# Side-chain edits in a nanobody designed against UPF0102 protein E6F96_00960

A surface that mixes exposed hydrocarbon with charged groups poses a double problem. A binder has to cover the nonpolar side chains closely enough to exclude water, without burying a neighbouring charge that then lacks a partner. The site considered here, on UPF0102 protein E6F96_00960 from Actinomycetota, was of this kind, with leucines, phenylalanines and prolines lying among acidic and basic residues. All structures and outcomes below came from a computational model and, though plausible, have not been checked by experiment.

Target sequence: MRAETGPAEKDHAPGRDPRRELGRLGETLAAAHLQRLGFEVLARNVRTRHGEIDMIAFDGHTLVFAEIKTRRAPMRQREIRPDQEPLHGLRASQRARLRRLAAAWLSERPAGLPFARAVRFDALGVVVDQSGALRRLQHVEQAW

Starting nanobody (VHH): EVQLVESGGGLVQAGGSLRLSCVASGITLGRYGMAWYRQPPGNERDWVATIFRSNTYYADSVKGRFTVSRDNAKNTLYLQMNSLEPEDTATYYCWDFAHNIWGQGTLVTVSS

Backbone model:
Amino acid sequence: MRAETGPAEKDHAPGRDPRRELGRLGETLAAAHLQRLGFEVLARNVRTRHGEIDMIAFDGHTLVFAEIKTRRAPMRQREIRPDQEPLHGLRASQRARLRRLAAAWLSERPAGLPFARAVRFDALGVVVDQSGALRRLQHVEQAW
Amino acid sequence: EVQLVESGGGLVQAGGSLRLSCVASGITLGRYGMAWYRQPPGNERDWVATIFRSNTYYADSVKGRFTVSRDNAKNTLYLQMNSLEPEDTATYYCWDFAHNIWGQGTLVTVSS
């Protein structure tokens, strides 16, 4: 199963914003990664009254709230330095924010999502090359 | 306009069967989480069943008697209810996990 894109997104064929396109590519690659691990993506770019959640996924047991950071590899550089990794400098406030957003999202749902036995907060860092091909994907389970 | 519409409720004798339908309009009913809930008269809304891709999940009170299924071509979620008991009397609602949308409900009354 696959979650649909949120209602704020519209196709704009010519002249697409490269940064928006990079973010969407990263989310697509992250979703494919989670699907290979046995997760179904339930939703992307979920808006709540308190902010946005990048991705929500579920594998039949664990409900994962994921933050996704995407970067393009620097030109003429074969190796990615640690300070260039997408998850470099991930701050505690970003972690706490995701937890609050997930709690808000869950409280807006029917009580007793009894089919989900666990909740987890993951971070995924995606690096693509200049052609958009995946160079590196870092998946930190329980990053928060 | 996005809507989920339940149908198929009615009055049935204990031991009988009913099949509920939930038709989506204004959205493509996805392959993601969909659920049935029910609200007995004067009580809170209780979870009944969930379908998530190829997996189904049931509340203990309905296991073996109820079957949830989905027909994506018809944009419809189903609940087959067999061996109905008076405690199954409730308004039944379908719910879409991804969009957090509820249907309007369909009343099921099971007489003794």
């Amino acid at each position: 199963m696959r979650a649909e894109t949120g209602p704020a997104e519209k196709d704009h064929a010519p002249g697409r914003d490269p940064r928006r396109e990079l973010g969407r590519l990263g989310e697509t690659l992250a979703a494919a990664h989670l699907q290979r691990l046995g997760f179904e993506v339930l939703a992307r770019n979920v808006r709540t009254r308190h902010g946005e959640i990048d991705m929500i996924a579920f594998d039949g047991h664990t409900l994962v709230f994921a933050e996704i950071k995407t970067r393009r590899a620097p030109m003429r550089q074969r190796e990615i330095r640690p300070d260039q990794e997408p998850l470099h400098g991930l701050r505690a406030s970003q972690r706490a924010r995701l937890r609050r957003l997930a709690a808000a999202w869950l409280s807006e749902r029917p009580a007793g999502l009894p089919f989900a036995r666990a909740v987890r907060f993951d971070a995924l860092g995606v690096v693509v090359d200049q052609s958009g091909a995946l160079r590196r994907l870092q998946h930190v389970e329980q990053a928060w | 306009e996005v809507q989920l519409v339940e149908s198929g409720g009615g009055l049935v004798q204990a031991g009988g069967s009913l099949r509920l339908s939930c038709v989506a309009s204004g959205i493509t009913l996805g392959r993601y989480g969909m659920a049935w809930y029910r609200q007995p008269p004067g009580n809170e809304r209780d979870w009944v069943a969930t379908i998530f891709r190829s997996n189904t999940y049931y509340a203990d009170s309905v296991k073996g008697r109820f079957t949830v299924s989905r027909d994506n071509a018809k944009n419809t979620l189903y609940l087959q209810m067999n061996s109905l008991e008076p405690e199954d009397t409730a308004t039944y609602y379908c719910w879409d996990f991804a969009h957090n949308i509820w249907g309007q409900g369909t009343l099921v009354t099971v007489s003794s």

Residues are numbered sequentially along each chain, not by an antibody scheme. The starting design had no reliably modelled position on the target. Each candidate was made from the best design so far and compared with it.

## 1. Ala98Tyr

The first candidate replaced the small Ala98 in the nanobody's CDR3 with tyrosine. With the starting complex unresolved, no contacts could be assigned to the alanine. The edit was predicted to impair binding and was dropped. The candidate also lacked a dependable pose, so the contacts offered no explanation.

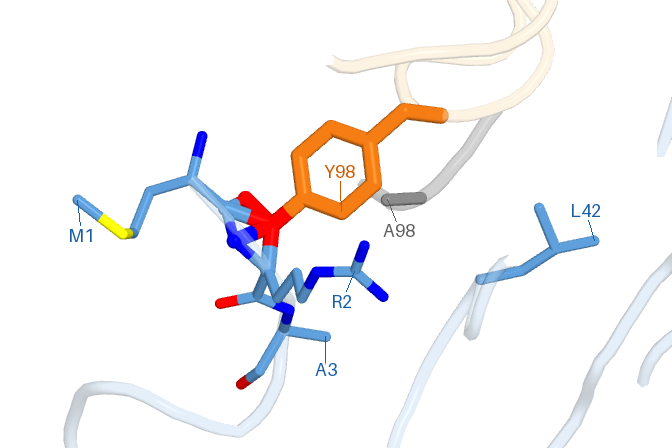
Ala98Tyr with target Met1, Arg2, Ala3 and Leu42, showing the old side chain in gray, the new one in orange and the target's residues in blue. Here and below, any dashes link polar atoms that lie close in one sampled model; the text follows the consensus of the predictions, so the two can differ.

## 2. Arg53Phe

Arg53 in CDR2, likewise without known partners, was exchanged for phenylalanine, trading a positive charge for an aromatic ring. Binding was predicted to be impaired, and the starting design was retained. The nanobody still could not be placed with confidence, which left the cause open.

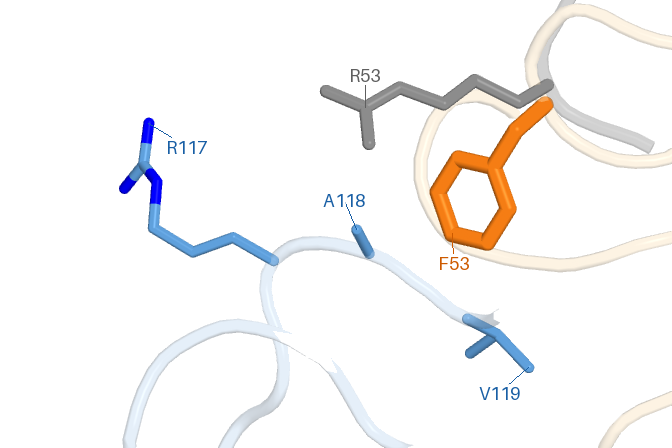
Arg53Phe with target Arg117, Ala118 and Val119, the old binder superimposed on the new pose.

## 3. Gly33Leu and Tyr57Trp

This candidate combined Gly33Leu in CDR1 with Tyr57Trp in CDR2. Neither original residue had established contacts. Together the edits were predicted to improve binding, and both were carried forward.

A well-defined complex now emerged. Leu33 lay against the target's Leu42 and Phe115, while Trp57 rested on its Phe58 and Gly60. Leucine supplied a side chain where glycine had none, and tryptophan offered a broader ring than tyrosine, so the pair probably helped by covering more nonpolar surface. Their separate contributions could not be distinguished.

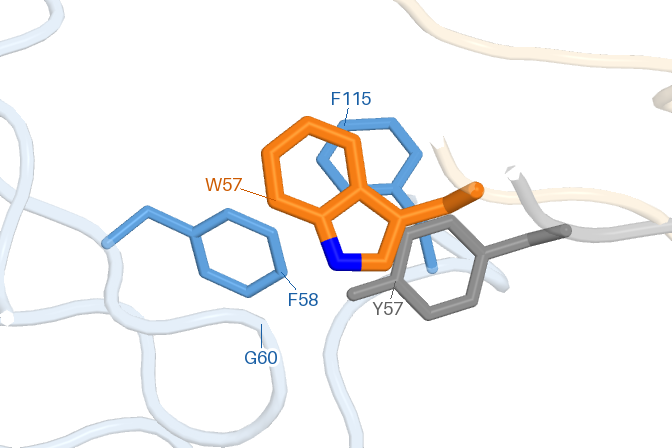
Tyr57Trp with target Phe58, Gly60 and Phe115.

## 4. Asn100Gln

Asn100 in CDR3 formed a hydrogen bond to the backbone of target Glu108 and lay against Arg109. Lengthening it to glutamine was predicted to impair binding, so asparagine stayed.

Gln100 only grazed target Trp105 and Arg109, the hydrogen bond was gone, and the nanobody shifted. Its Phe52 moved from target Leu42 to Asp59 and Gly60, and its Phe97 lost Leu42 and Leu63. Hydrogen bonds are sensitive to distance and angle, and the extra methylene probably carried the amide past its partner.

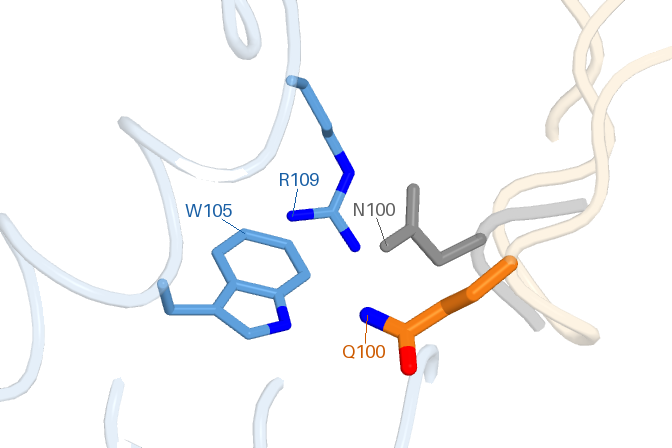
Asn100Gln with target Trp105 and Arg109, the old binder superimposed on the new pose.

## 5. Phe97Tyr and His99Val

Two CDR3 residues changed together, Phe97 to tyrosine and His99 to valine. Phe97 sat among the target's Leu42, Leu63, Trp105, Leu113 and Phe115, and its backbone was hydrogen-bonded to Arg109. His99 merely brushed Arg109. The pair was predicted to impair binding severely and was discarded.

No reliable pose remained. Forcing a hydroxyl into such nonpolar surroundings was a plausible cause, but the valine's share could not be separated.

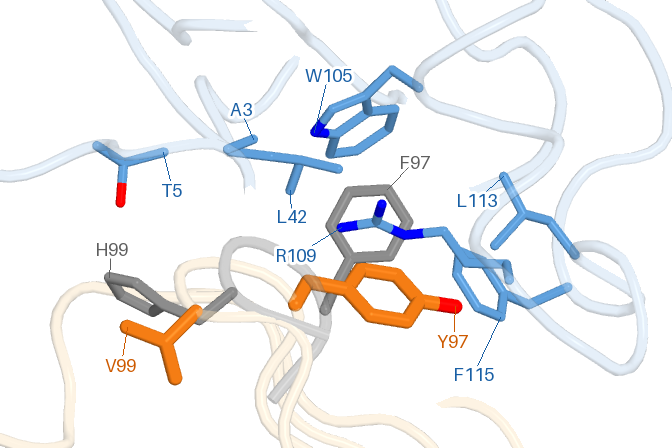
Phe97Tyr and His99Val superimposed on the earlier pose, with target residues including Leu42, Trp105, Arg109, Leu113 and Phe115.

## 6. Phe52Leu

Phe52 in CDR2 lay across target Glu40, Val41 and Leu42 before being replaced with leucine. The model predicted that this would impair binding, and the edit was not kept. The position of the nanobody became uncertain. Leucine is also hydrophobic, which suggested that the size or flat face of the ring mattered against this strand.

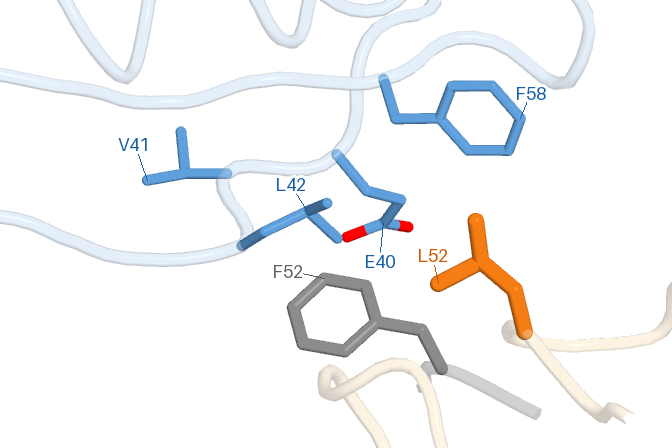
Phe52Leu with target Glu40, Val41, Leu42 and Phe58.

## 7. Thr50Ser

Thr50 in CDR2 made only glancing contact with target Phe115. Serine, which keeps the hydroxyl but lacks the methyl group, was predicted to impair binding in its place, and threonine was retained. The complex was no longer well defined. So light a contact hardly explained this, although the branched side chain may have supported the neighbouring binder residues.

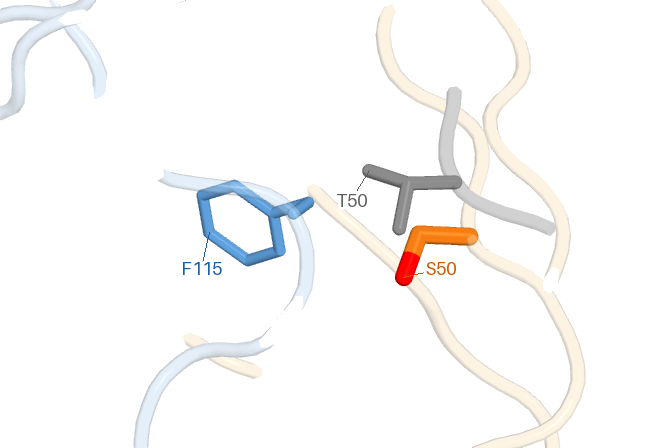
Thr50Ser with target Phe115.

## 8. Thr50Val and Phe52Leu

Here Thr50, at the edge of target Phe115, became valine, and Phe52, on target Glu40, Val41 and Leu42, became leucine. The combination was predicted to impair binding, and neither edit was adopted.

Unlike Phe52Leu alone, this candidate held a pose. Val50 pressed against Phe115, and Leu52 met Glu40 and Phe58. However, the binder's Phe97 lost target Leu63 and Phe115, and its Ala98 lost a backbone hydrogen bond to Arg109. Valine may have steadied CDR2, but the local gain apparently did not offset the missing ring and the looser fit of CDR3.

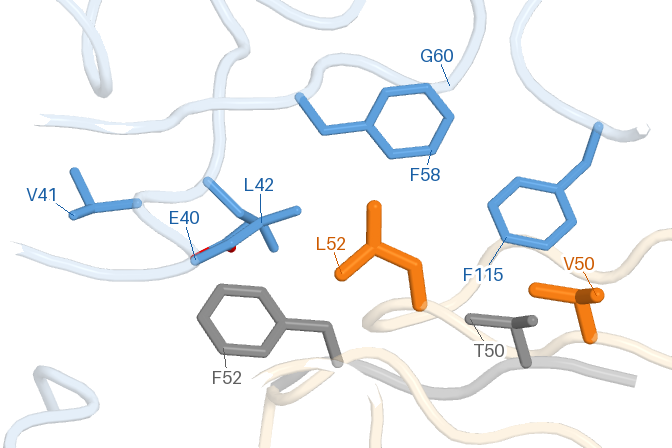
Thr50Val and Phe52Leu with target Glu40, Val41, Leu42, Phe58, Gly60 and Phe115.

## 9. Leu33Arg

Leu33 in CDR1, which touched target Leu42 and Phe115, was changed to arginine. This was predicted to impair binding greatly, so leucine remained. The candidate had no credible pose. A guanidinium group is costly to strip of water, and these hydrocarbon neighbours probably offered too little in return.

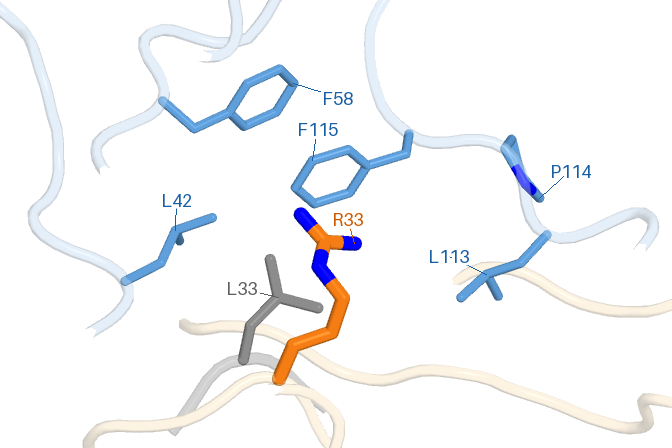
Leu33Arg with target Leu42, Phe58, Leu113, Pro114 and Phe115.

## 10. Phe52Lys and Phe97Trp

Lysine replaced Phe52, which covered target Glu40 to Leu42, and tryptophan replaced Phe97, which occupied the hydrophobic cluster around target Leu63 and Trp105. Binding was predicted to be heavily impaired, and both phenylalanines were kept.

The model could not settle on a complex. Lysine might in principle have paired with Glu40, but it removed a packing surface, while tryptophan added bulk in an enclosed position. Either could have been responsible.

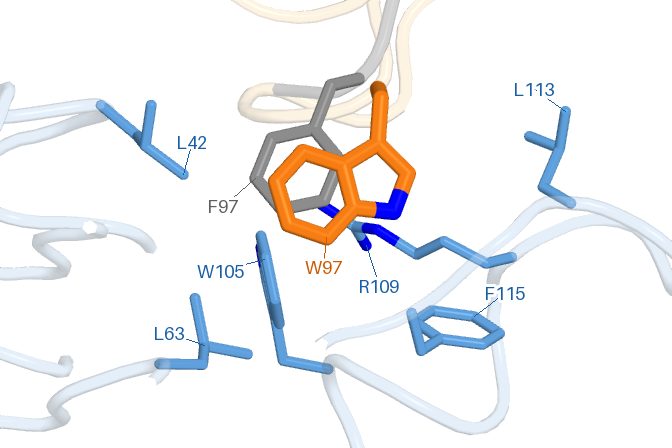
Phe97Trp with target Leu42, Leu63, Trp105, Arg109, Leu113 and Phe115.

## 11. Phe97Trp

Phe97Trp was then made alone, again altering the ring surrounded by target Leu42, Leu63, Trp105, Leu113 and Phe115. It was predicted to impair binding sharply and was rejected.

The pose was again lost, so the tryptophan was sufficient for a large penalty without Lys52. The pocket probably fitted a phenyl ring too closely to accept an indole, with its greater width and polar NH.

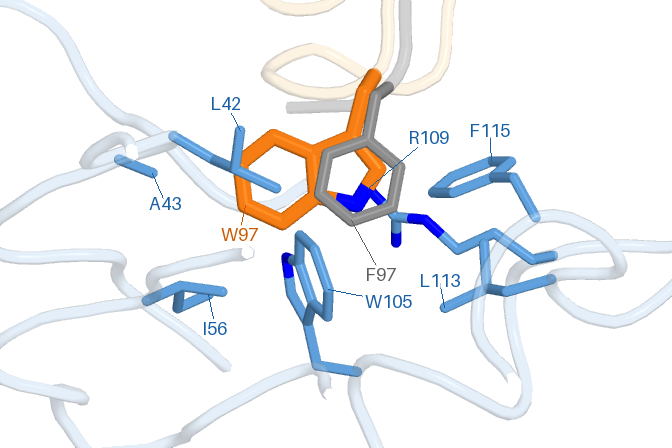
Phe97Trp superimposed on the earlier pose, with target residues including Leu42, Trp105, Arg109, Leu113 and Phe115.

## 12. Met34Leu

Met34 in CDR1, which had no persistent contact with the target, was replaced with leucine. The edit was predicted to improve binding substantially, and this candidate became the best design so far.

Leu34 did not engage the target either, but its neighbours changed. The binder's Arg31 gained packing and a salt bridge with target Glu40, and its Phe52 exchanged target Leu42 for Asp59. This position usually faces the nanobody's core, so the branched, less flexible leucine may have acted indirectly by setting the shape of CDR1.

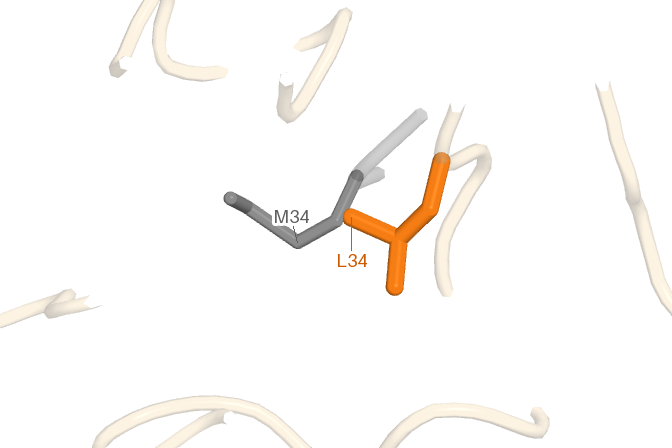
Met34Leu, with no target residue near enough to be drawn.

## 13. His99Asp

His99 in CDR3, only lightly in touch with target Arg109, became aspartate. The model predicted improved binding, and Asp99 was carried forward.

The contact with Arg109 remained marginal, and no salt bridge appeared, so the contacts did not account for the gain. Attraction between opposite charges was conceivable, but so was a simple benefit from removing the bulkier histidine ring.

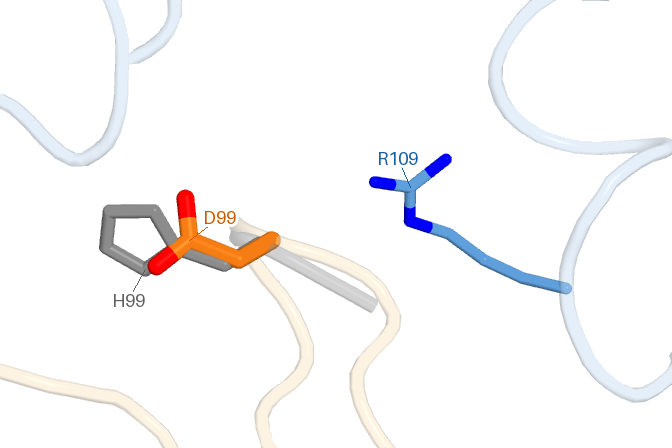
His99Asp with target Arg109.

## 14. Asp99Ala

Asp99, at the fringe of target Arg109, was cut back to alanine. Predicted binding was essentially unchanged, and the aspartate stayed in place.

Ala99 skimmed Arg109 in the same way. Because a small neutral residue served about as well, the negative charge was probably not the source of the preceding gain. The loss of histidine fitted both results better.

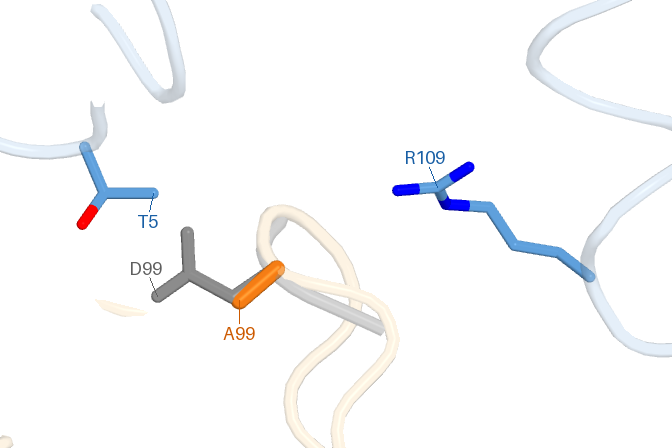
Asp99Ala with target Thr5 and Arg109.

## 15. Trp95Glu

Trp95 in CDR3 lay against target Arg109 and Pro110 and was exchanged for glutamate. The exchange was predicted to impair binding markedly and was not retained.

No trustworthy pose survived. Although glutamate complements arginine in charge, it lacks the broad face that an indole can lay against a proline ring and an arginine side chain. That surface was probably worth more than a possible ion pair.

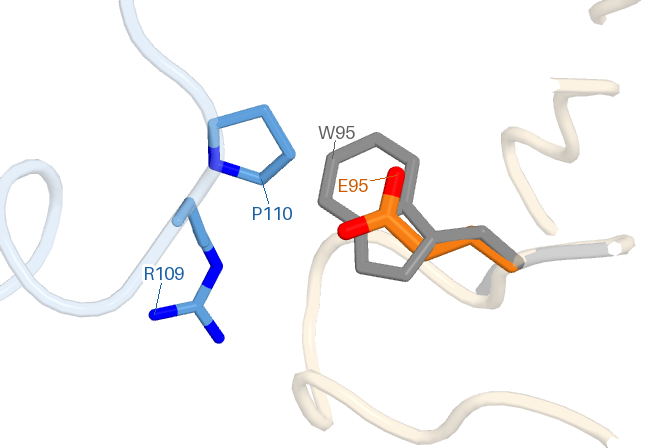
Trp95Glu superimposed on the earlier pose, with target Arg109 and Pro110.

## 16. Phe97Arg

Arginine was substituted for Phe97, which by now contacted target Leu42, Leu63, Trp105, Leu106, Arg109, Leu113 and Phe115 and kept its backbone hydrogen bond to Arg109. Binding was predicted to be strongly impaired, and phenylalanine was retained.

The nanobody could no longer be docked convincingly. The edit would have placed a positive charge in a largely nonpolar pocket beside another arginine. Like the earlier variants at this position, it pointed to a need for a ring of the right size without polar groups.

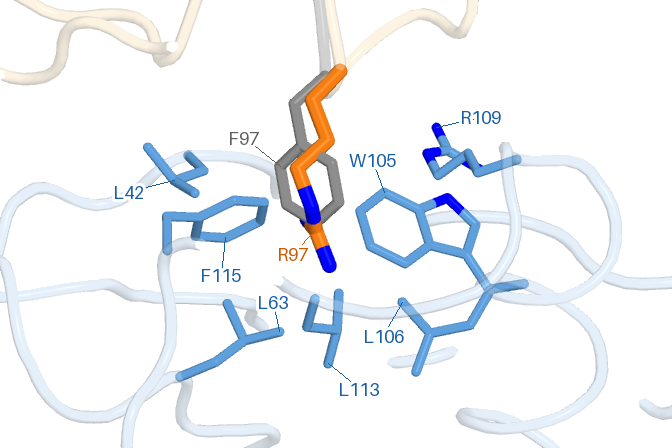
Phe97Arg superimposed on the earlier pose, with target Leu42, Leu63, Trp105, Leu106, Arg109, Leu113 and Phe115.

## The final design

The best design overall was candidate 13, carrying Gly33Leu, Met34Leu, Tyr57Trp and His99Asp. It was predicted to bind far better than the starting nanobody, and its interface was modelled with confidence.

Final sequence: EVQLVESGGGLVQAGGSLRLSCVASGITLGRYLLAWYRQPPGNERDWVATIFRSNTWYADSVKGRFTVSRDNAKNTLYLQMNSLEPEDTATYYCWDFADNIWGQGTLVTVSS

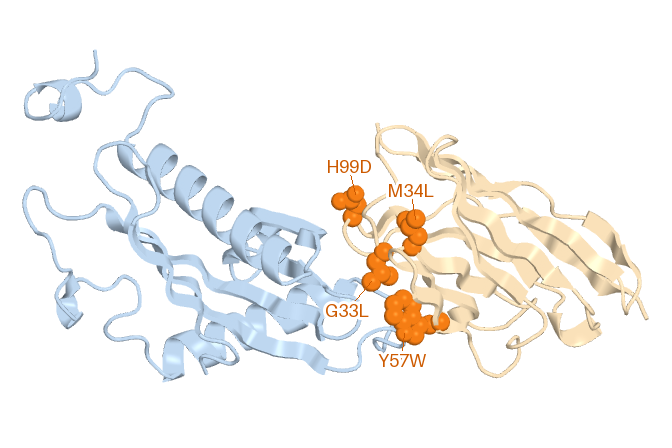
The whole final complex, with the target in pale blue, the binder in pale orange and the side chains that differ from the start as orange spheres.

## What this target wants from a binder

The predictions favored a closely fitted hydrophobic centre. Binder position 97 called for phenylalanine in the pocket lined by target Leu42, Leu63, Trp105, Leu106, Leu113 and Phe115. Around it, the binder's Leu33 and Trp57 covered target Phe58 and Phe115, its Phe52 spanned Glu40 and Phe58 to Gly60, and its Trp95 lay on Arg109 and Pro110. The branched Thr50 adjoined target Phe115. Framework residues, which were not varied, extended the interface, with Tyr37 and Trp102 on target Pro110 and Trp47 on Pro114.

At the rim, the models favored well-placed polar groups. The binder's Arg31 and Arg53 formed salt bridges with target Glu40, and Arg53 also hydrogen-bonded to the backbone of Gly38. The short amide of Asn100 reached the backbone of target Glu108, while the backbones of Phe97 and Ala98 bonded to Arg109. Leucine was preferred to methionine at position 34, behind the interface, and a small residue, acidic or neutral, suited position 99.

The predictions argued against charged replacements at positions 33, 95 and 97, a larger ring at 97, loss of the ring at 52, serine at 50 and a longer amide at 100. Overall, they favored side chains matched in size and shape to the nonpolar centre, with charges kept at its edge.